The target is a diguanylate cyclase from Gammaproteobacteria.

Target sequence: MLDVDYFKRVNDKYGHTVGDMVLKNIALAVEASVRSSDALYRYGGEEFVVTLSGTCAEGAYQLAERIRKNVEALSFSSPKGLQARLSLGVATLQENESGEALFKRADAALYCAKRQGRNQTYRAE

Starting nanobody, numbered sequentially rather than by an antibody scheme: QVQLVESGGGVVQPGRSLRLSCAASGSTSSIGTVGWYRQAPGKQRELVASIFIIFDYTNYADSVKGRFTISRDNSKNTMYLQMNSLKPEDTAVYYCYAPLEIRRKSILDGLNIYWGQGTQVTVSS

A model of the two together, with the target as the first chain:
């Protein structure tokens, strides 16, 4: 799971049109970072979910960090100096774990990333 | 390309129950999340409940936990909100919503959230 850091501030400072442009560029950067077998979903206004198949815990963490860095590296020409950053929570399916429990662990990890200073990836267990 | 139609709203006394329905039609295979928002007069729209479909993960606002239950019927592309122990504070227009999966050539469309037209729920003696 991922969430755009301080997205409300972007909307407040530059308006919703700029905020929507930021979300579009983030979605493009995430989509370019994943495989065709992976899926990207908009979960809330500024939250996204990436589902990975056939990926171990370390591989999922490495991908999440690649996504975070790629989004941090985005350049926005208008407005100048705008920088987007992400907080991410990662969880990998355990034996006998339901999809609901998996999602809950990822969501809790995202919450920790946001409370621990943002712009970071937090790995569940 | 997705149409959402709410039903089941009405006027009820405090402590009673209502069941809202949201029927989805069109290109529904790309829906990743479904849920309910509500908007009371003079207030901002707030999340009530949601389901992340892939993992069947449900989420509730604190104000409705234990009283409301979100569910869906996959065979009918229909989502429900069972609202028990209704309070005057639950009076609002209730909207169903459905963000789509974000994929390649549909990424700009996938950032759009589909909304229903809303159904009024009024709780008064």
């Amino acid at each position: 799971m991922l969430d755009v850091d301080y997205f409300k501030r972007v909307n407040d400072k530059y308006g919703h049109t700029v905020g929507d442009m930021v979300l579009k560029n983030i979605a493009l950067a995430v989509e370019a970072s994943v495989r065709s077998s992976d899926a990207l979903y908009r979960y809330g206004g500024e939250e996204f979910v990436v589902t990975l198949s056939g990926t171990c815990a370390e591989g999922a963490y490495q991908l999440a960090e690649r996504i975070r860095k790629n989004v941090e590296a985005l350049s926005f020409s208008s407005p100048k100096g705008l920088q987007a950053r992400l907080s991410l929570g990662v969880a990998t399916l355990q034996e006998n774990e339901s999809g609901e429990a998996l999602f809950k662990r990822a969501d809790a990890a995202l919450y920790c990333a946001k409370r621990q200073g943002r712009n970071q990836t937090y790995r569940a267990e | 390309q997705v149409q959402l139609v709410e039903s089941g709203g009405g006027v009820v006394q405090p402590g009673r129950s209502l069941r809202l329905s949201c029927a989805a039609s069109g290109s529904t295979s790309s829906i990743g999340t479904v849920g309910w928002y509500r908007q009371a007069p003079g207030k901002q729209r707030e999340l009530v409940a949601s389901i992340f479909i892939i993992f069947d993960y449900t989420n509730y606002a604190d104000s409705v936990k234990g009283r409301f239950t979100i569910s869906r019927d996959n065979s009918k592309n229909t989502m429900y909100l069972q609202m028990n122990s209704l309070k005057p504070e639950d009076t609002a227009v209730y909207y169903c919503y459905a963000p789509l999966e974000i994929r390649r050539k549909s990424i700009l469309d996938g950032l759009n959230i589909y909304w229903g037209q809303g159904t009024q729920v009024t709780v008064s003696s």

All structures and binding outcomes here are computed predictions, not measurements.

## Design 1: Ile107Val

The Ile107Val variant's predicted grip on the target is about as tight as the starting design's. This CDR3 residue lies against a target helix, and valine reaches the same Ala27, Leu28 and Glu31 that isoleucine does, so the extra carbon seems dispensable. Elsewhere, the binder's Tyr57 loses contact with target Glu100. The starting design remains the best design so far.

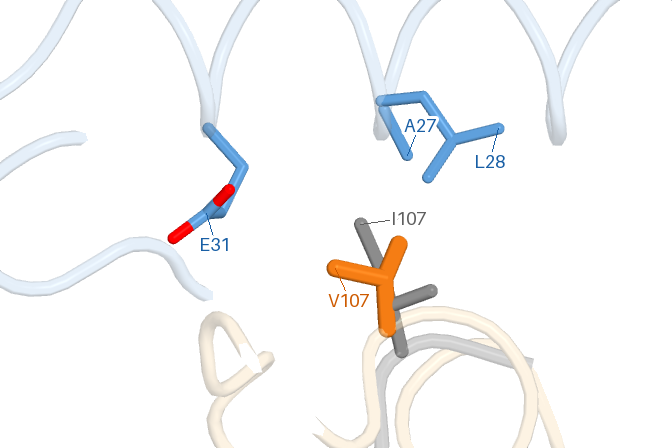
Ile107Val beside target Ala27, Leu28 and Glu31, with the old side chain in gray, the new one in orange and target residues in blue. Here and below, any dashes link polar atoms that lie close in one sampled model; the text goes by what most predictions agree on, which may be fewer bonds.

## Design 2: Ile113Glu

Ile113Glu, also in CDR3, is worth a look because it hardly moves predicted binding. Isoleucine packs against target Arg42, whereas glutamate forms a salt bridge with it. The charge pairing may only just repay the lost packing and the cost of taking water away from both groups. Ile113 stays.

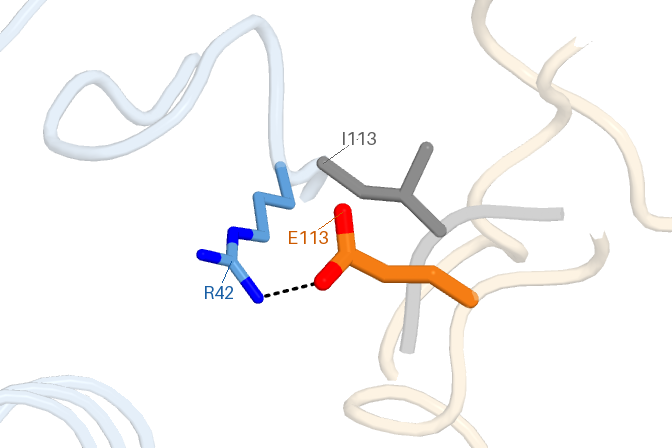
Ile113Glu beside target Arg42.

## Design 3: Phe52His, Phe55Leu, Leu108Val, Leu111Asn

The model estimates that Phe52His, Phe55Leu, Leu108Val and Leu111Asn together diminish binding. The variant cannot be placed reliably on the target, so only the old contacts can guide us.

In CDR2, Phe52 sits against target Tyr41, Tyr43, Val49 and Phe103, and Phe55 against Thr51, Gly99, Leu102 and Phe103. In CDR3, Leu108 touches target Lys24, while Leu111 covers Lys24, Ala27 and Phe48. Each replacement is smaller or more polar, which probably erodes hydrophobic packing in both loops, though no single one can be blamed. None is kept.

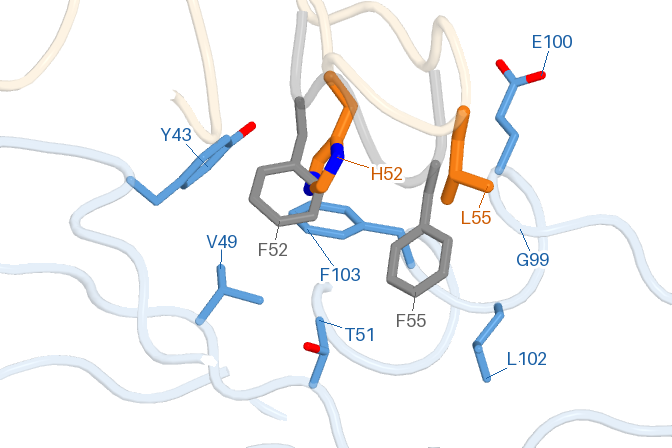
Phe55Leu and Phe52His, laid onto the earlier design's pose, with target Tyr43, Val49, Thr51, Leu102 and Phe103.

## Design 4: Tyr57Gln, Gly110Glu

With Tyr57Gln and Gly110Glu, modelled binding moves downward relative to the best design so far, and the binding geometry becomes uncertain. Tyr57 in CDR2 rests on Glu100, Phe103 and Lys104 of a target helix, and glutamine lacks its broad aromatic face. Gly110 in CDR3 only grazes target Arg42, but giving it a side chain restricts the loop's backbone. Either change could be responsible, and both are dropped.

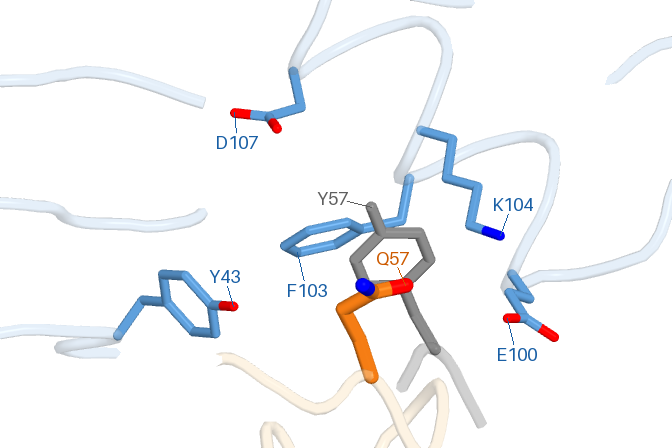
Tyr57Gln near target Glu100, Phe103 and Lys104.

## Design 5: Glu101Arg

Glu101Arg yields a binder that is predicted to hold the target more tightly. Both the old and the new CDR3 side chain pack against Tyr41 on a target strand, so the contacts alone don't explain the gain. Target Asp38 is nearby, and a positive charge may suit that neighbourhood better than a negative one. This becomes the best design so far, and Arg101 is carried forward.

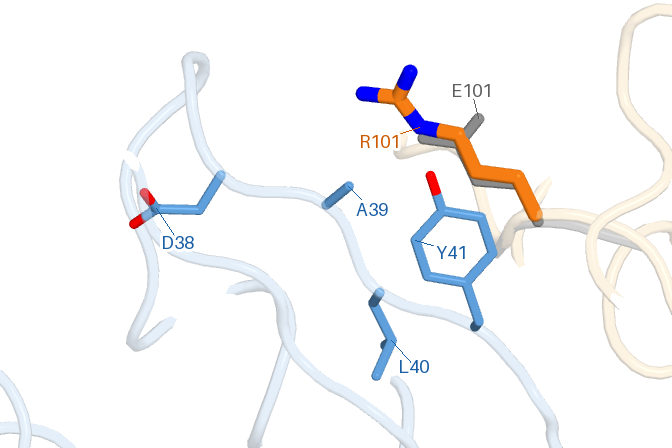
Glu101Arg with target Asp38, Ala39, Leu40 and Tyr41.

## Design 6: Ile102Ser

The Ile102Ser variant's computed grip is far looser than before, and no dependable pose emerges. The binder's Ile102, in CDR3, makes a backbone-to-backbone hydrogen bond with target Leu40 while its side chain packs against Leu40 and Phe48. Serine could make the same backbone bond, but it is too small and polar to cover that hydrophobic surface. The likely lesson is that this anchor depends on its side chain. Serine is rejected.

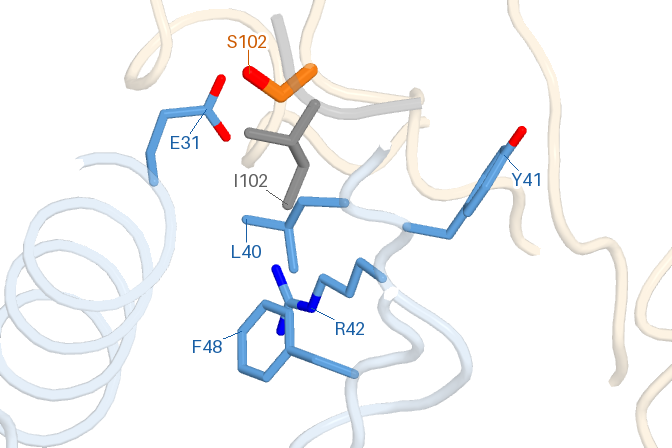
Ile102Ser near target Leu40, Tyr41, Arg42 and Phe48.

## Design 7: Tyr57Met

Tyr57Met deserves attention because it impairs predicted binding on its own. The variant has no trustworthy pose to compare with tyrosine's packing on target Glu100, Phe103 and Lys104. Methionine is hydrophobic but narrow and flexible, so this result and the earlier glutamine are both consistent with a preference for a flat, rigid ring. Tyr57 stays.

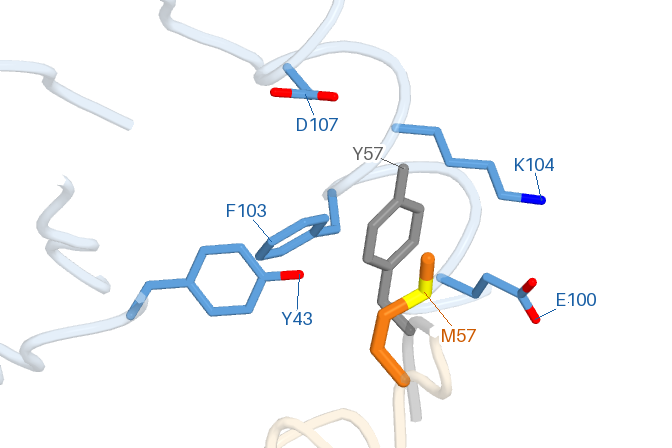
Tyr57Met near target Glu100, Phe103 and Lys104.

## Design 8: Ile113Trp

By the model's estimate, Ile113Trp leaves binding essentially unchanged. Tryptophan keeps the contact with target Arg42 and extends to Gly44 and Gly45 in the adjoining loop, and the binder's Arg101 gains a hydrogen bond to the backbone of target Asp38.

Meanwhile, binder Thr33 loses target Tyr43, Pro99 loses Arg42, and Arg104 loses its hydrogen bond to the Val34 backbone. The gains and losses may simply cancel. Ile113 is retained at what looks like a tolerant position.

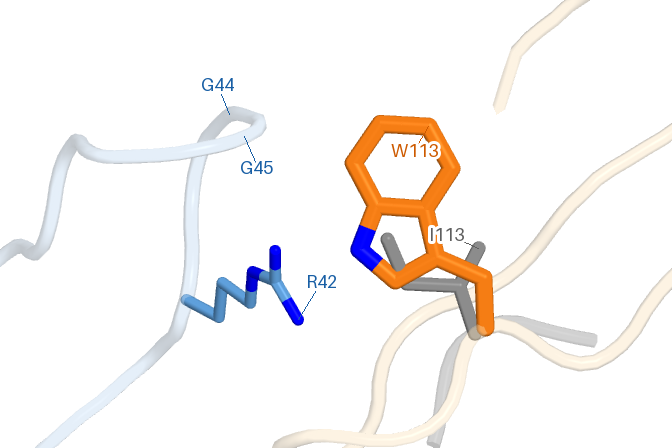
Ile113Trp with target Arg42, Gly44 and Gly45.

## Design 9: Phe55Asp, Asp56His, Tyr57Asn, Asn59Ile

After Phe55Asp, Asp56His, Tyr57Asn and Asn59Ile, all in CDR2, predicted binding moves sharply downward, with no convincing placement on the target. Asp56 and Asn59 only brush target Glu100 and Tyr43, respectively. The likelier cause is losing the rings of Phe55 and Tyr57, which both lean on target Phe103. Asp55 would also bring a negative charge to a largely hydrophobic patch next to target Glu100. The whole set is discarded.

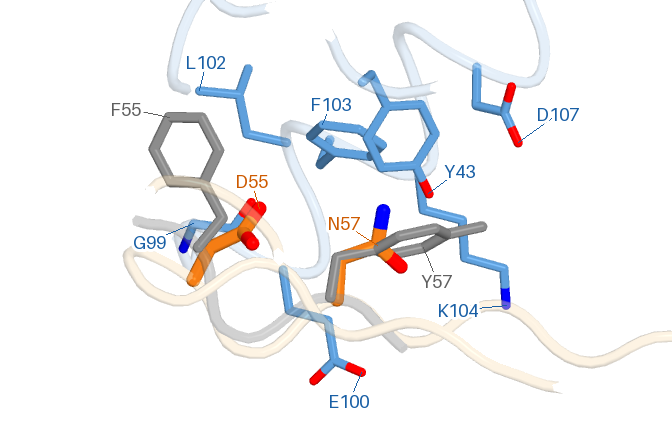
Tyr57Asn and Phe55Asp, laid onto the earlier design's pose, with target Glu100, Leu102, Phe103 and Lys104.

## Design 10: Ser50Gly, Arg101Tyr, Ile107Lys, Leu108His

Ser50Gly, Arg101Tyr, Ile107Lys and Leu108His yield a much looser binder in the prediction, and its pose is unresolved. Ser50 in CDR2 has only a marginal contact with target Tyr43. In CDR3, Tyr101 removes the arginine that helped earlier, while Lys107 and His108 put polar groups where aliphatic side chains met the target helix at Lys24, Ala27, Leu28 and Glu31. Several of these changes could contribute, and none goes forward.

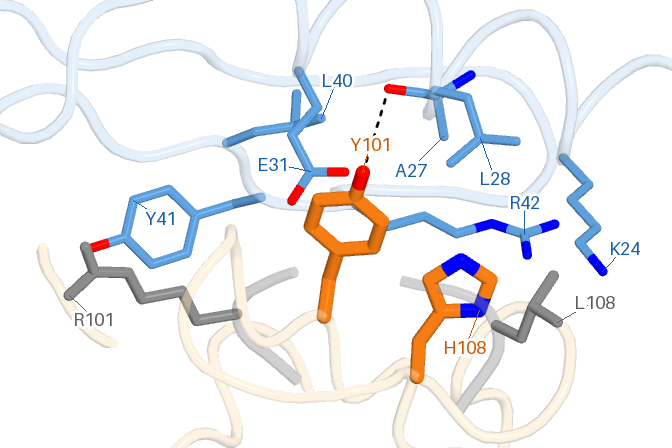
Arg101Tyr and Leu108His near target Lys24, Ala27, Leu28 and Tyr41.

## Design 11: Ile54Lys, Ile102Leu, Arg104Ala, Leu108Glu

With Ile54Lys, Ile102Leu, Arg104Ala and Leu108Glu, the expected grip on the target is tighter than before. The binder's new Leu102 keeps the backbone bond to target Leu40 and the packing on Leu40 and Phe48, and also reaches Tyr41 and Arg42. Unlike serine, leucine preserves the hydrophobic bulk here, and its shape may fit better.

In CDR2, position 54 shifts from target Tyr41 to Thr51. In CDR3, Glu108 trades packing on target Lys24 for a backbone hydrogen bond to it and a contact with Leu28. Ala104 gives up arginine's salt bridge with target Glu31 and its hydrogen bond to the Val34 backbone, so those are evidently not essential in this combination.

Elsewhere, binder Leu100 gains a backbone bond with target Arg42, Ile107 picks up Lys24, and Leu111 exchanges Phe48 for Leu23. The credit cannot be divided, and all four substitutions enter the best design so far.

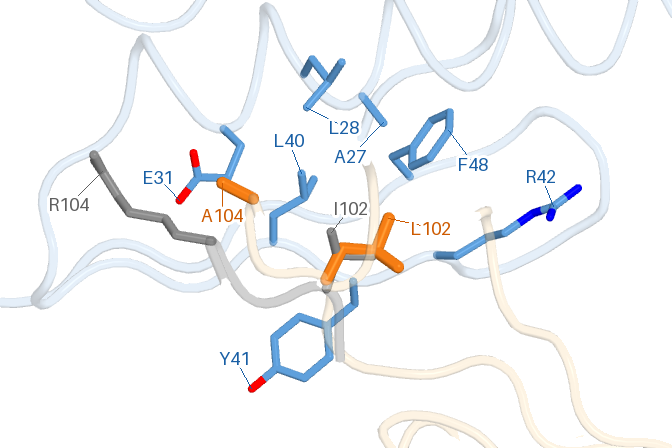
Ile102Leu and Arg104Ala with target Glu31, Leu40, Tyr41, Arg42 and Phe48.

## Design 12: Gly32Ser, Phe55Leu, Asp56Ser, Ile113Val

Gly32Ser, Phe55Leu, Asp56Ser and Ile113Val are worth examining because together they severely impair modelled binding. Leu55 retains target Gly99, Phe103 and the backbone bond with Glu100, but no longer reaches Thr51 or Leu102. Binder Leu100 also loses its backbone bond with target Arg42.

Ser32 in CDR1 makes fuller contact with target Tyr41, and Tyr57 picks up Tyr43, while Ser56 and Val113 touch what their predecessors did. An underfilled site at position 55 is a plausible explanation, though that substitution is not tested alone. The set is dropped.

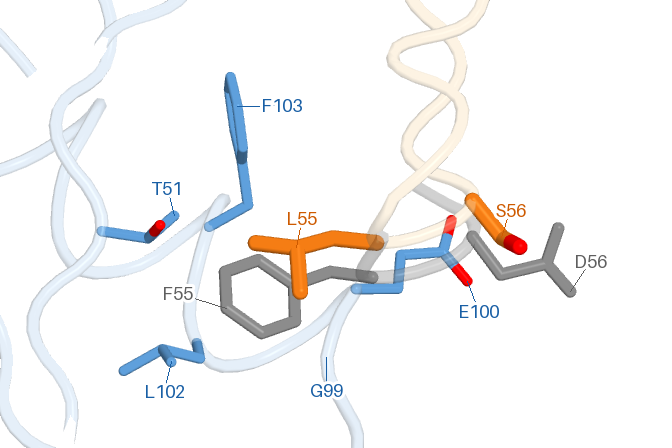
Phe55Leu and Asp56Ser with target Thr51, Gly99, Glu100, Leu102 and Phe103.

## Design 13: Thr33Asn

The model estimates that Thr33Asn, in CDR1, weakens binding. Asparagine still packs against target Tyr43 and even adds a hydrogen bond to its backbone. However, binder Leu100 loses its backbone bond with target Arg42, and Leu111 comes off Lys24. The new bond may come at the price of displacing CDR3, so Thr33 stays.

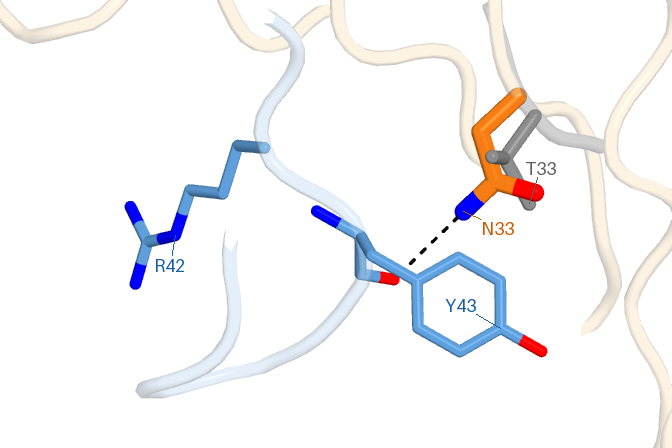
Thr33Asn beside target Arg42 and Tyr43.

## Design 14: Thr58Lys, Pro99Tyr

Following Thr58Lys and Pro99Tyr, computed binding moves upward. Pro99 in CDR3 touches only target Arg42, whereas tyrosine spreads across Arg42, Tyr43 and Gly44. A flat ring suits such a spot because glycine leaves the backbone exposed. Lys58 in CDR2, like threonine, only skims target Glu100, so Tyr99 is the likelier contributor, although a favorable charge effect from lysine is possible.

CDR3 also resettles. Ala104 packs on target Glu31 as Ile107 leaves it, Glu108 returns to packing on Lys24 in place of the backbone bond, and Leu111 regains Phe48. Binder Leu100 loses its backbone bond with target Arg42, so that loss need not be decisive. Both substitutions join the best design so far.

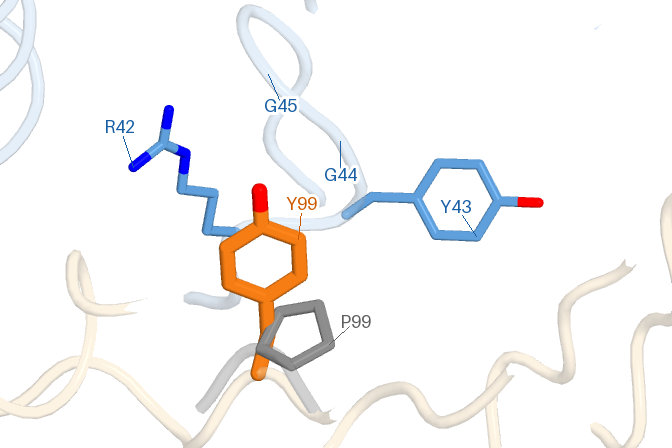
Pro99Tyr with target Arg42, Tyr43, Gly44 and Gly45.

## Design 15: Tyr57Ile

Tyr57Ile gives a looser predicted binder than the best design so far. Tyrosine here lies on target Phe103 and Lys104, while isoleucine contacts Glu100 and Phe103. The neighbouring Phe55 loses both its backbone bond with target Glu100 and its packing on target Leu102, and Thr33 loses Tyr43.

New contacts from binder Lys54 to target Tyr41 and from Asn59 to Tyr43 apparently don't compensate. The ring at 57 may help seat the whole of CDR2, and it is kept.

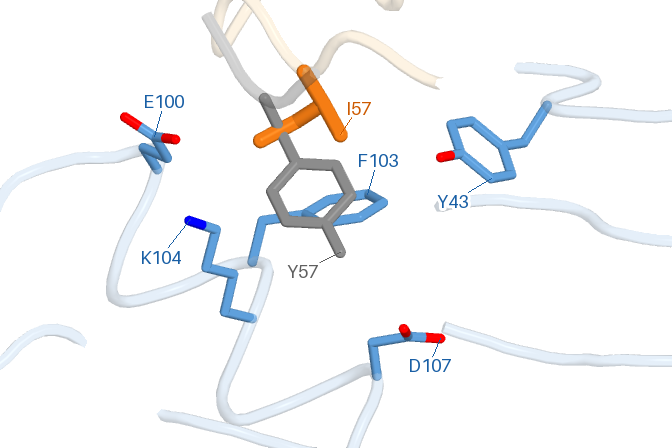
Tyr57Ile with target Tyr43, Glu100, Phe103 and Lys104.

## Design 16: Asp56Tyr

The Asp56Tyr variant's modelled grip is neither noticeably tighter nor looser. Although it sits between two well-packed CDR2 residues, position 56 makes only glancing contact with target Glu100 as either aspartate or tyrosine. An added ring presumably has little to pack against, and Asp56 remains.

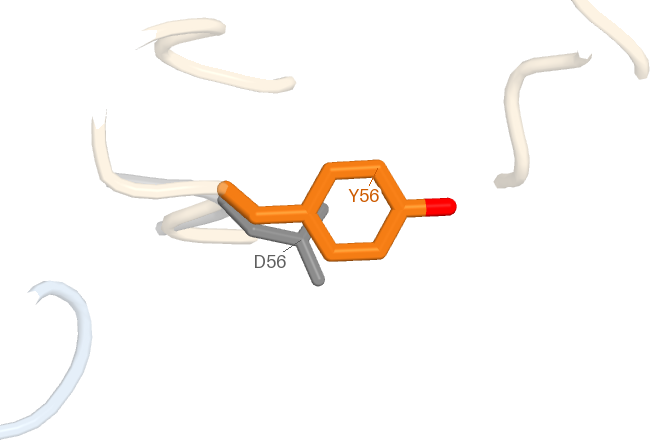
Asp56Tyr, with no target residue close enough to be drawn.

## Design 17: Asp56Asn, Ser106Tyr

Asp56Asn with Ser106Tyr merits a look because it leaves expected binding about where it is. Asn56 stays at the fringe of target Glu100, and removing the negative charge brings no evident benefit. Neither serine nor tyrosine at CDR3 position 106 makes lasting contact with the target. Both sites appear peripheral, and neither substitution is adopted.

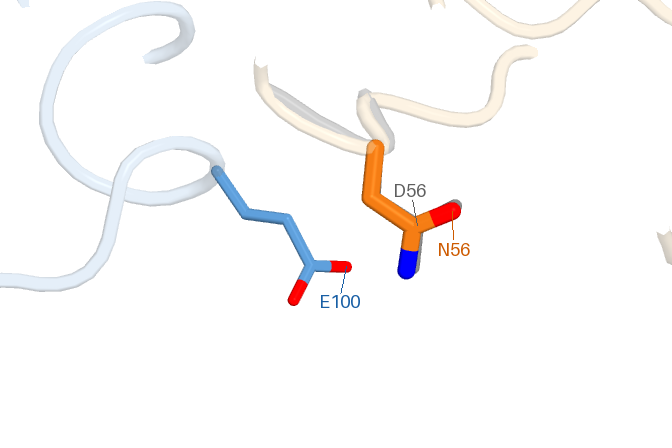
Asp56Asn near target Glu100.

## Design 18: Tyr57Asn, Lys58Arg, Ile107Thr, Leu111Thr

The model estimates that Tyr57Asn, Lys58Arg, Ile107Thr and Leu111Thr greatly diminish binding. Ile107 packs on target Lys24, Ala27 and Leu28, and Leu111 packs on Lys24 and Phe48 with a backbone hydrogen bond to Arg42. Neither threonine holds any stable contact, and binder Leu102 also loses target Tyr41 and Arg42.

Asn57 touches target Glu100 and Phe103 and hydrogen-bonds to the Glu100 backbone, but it leaves Lys104, and Phe55 loses its own bond there. Arg58 stays clear of the target, while Ala104 gains a backbone bond to Glu31. The new polar contacts probably cannot replace so much hydrophobic packing. Nothing is carried forward.

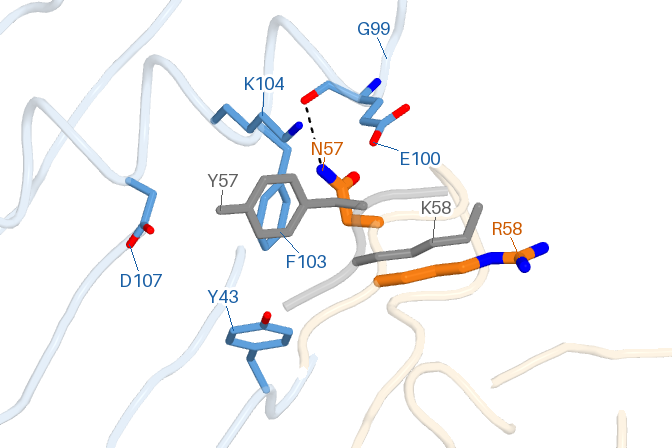
Tyr57Asn and Lys58Arg with target Tyr43, Glu100, Phe103 and Lys104.

## The resulting nanobody

The best design overall is design 14, carrying Ile54Lys, Thr58Lys, Pro99Tyr, Glu101Arg, Ile102Leu, Arg104Ala and Leu108Glu. It is predicted to bind far better than the starting nanobody, with moderate confidence in the modelled interface.

Final sequence: QVQLVESGGGVVQPGRSLRLSCAASGSTSSIGTVGWYRQAPGKQRELVASIFIKFDYKNYADSVKGRFTISRDNSKNTMYLQMNSLKPEDTAVYYCYAYLRLRAKSIEDGLNIYWGQGTQVTVSS

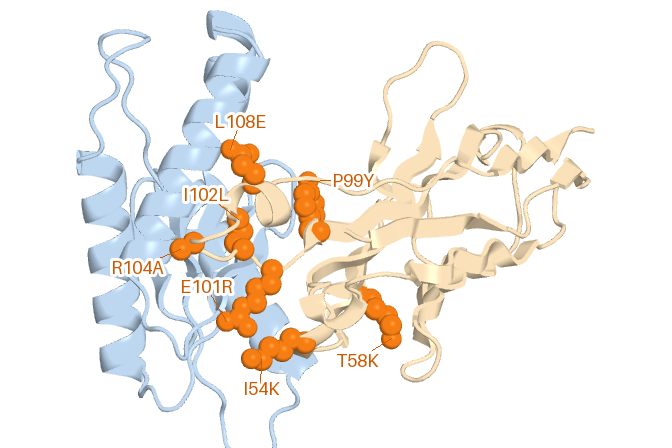
The whole final complex, with the target in pale blue, the binder in pale orange and side chains that differ from the start as orange spheres.

## What this target wants

In CDR2, the predictions favor aromatic residues around target Phe103. The evidence is strongest for Tyr57, where both methionine and isoleucine lower predicted binding on their own. Phe52 and Phe55 are also well packed, though they are only replaced alongside other residues. In CDR1, Thr33 is preferred to asparagine against target Tyr43.

In CDR3, the predictions favor a sizeable aliphatic residue at 102, covering target Leu40 and Phe48 while its backbone pairs with Leu40. They favor arginine over glutamate at 101, where it ends up lying along target Ala39 and Tyr41 and hydrogen-bonding to the Asp38 backbone. Tyrosine at 99 probably helps by covering target Arg42 through Gly44. Positions 107 and 111 appear to need nonpolar side chains against the helix bearing target Lys24, with valine sufficient at 107. Glu108 forms a salt bridge with that lysine in the final model, but its separate contribution is unknown.

Binder positions 56, 106 and 113 tolerate quite different side chains without a predicted gain. What the predictions discourage is making the main hydrophobic anchors small or polar, or accepting a new hydrogen bond at the expense of the contacts around it.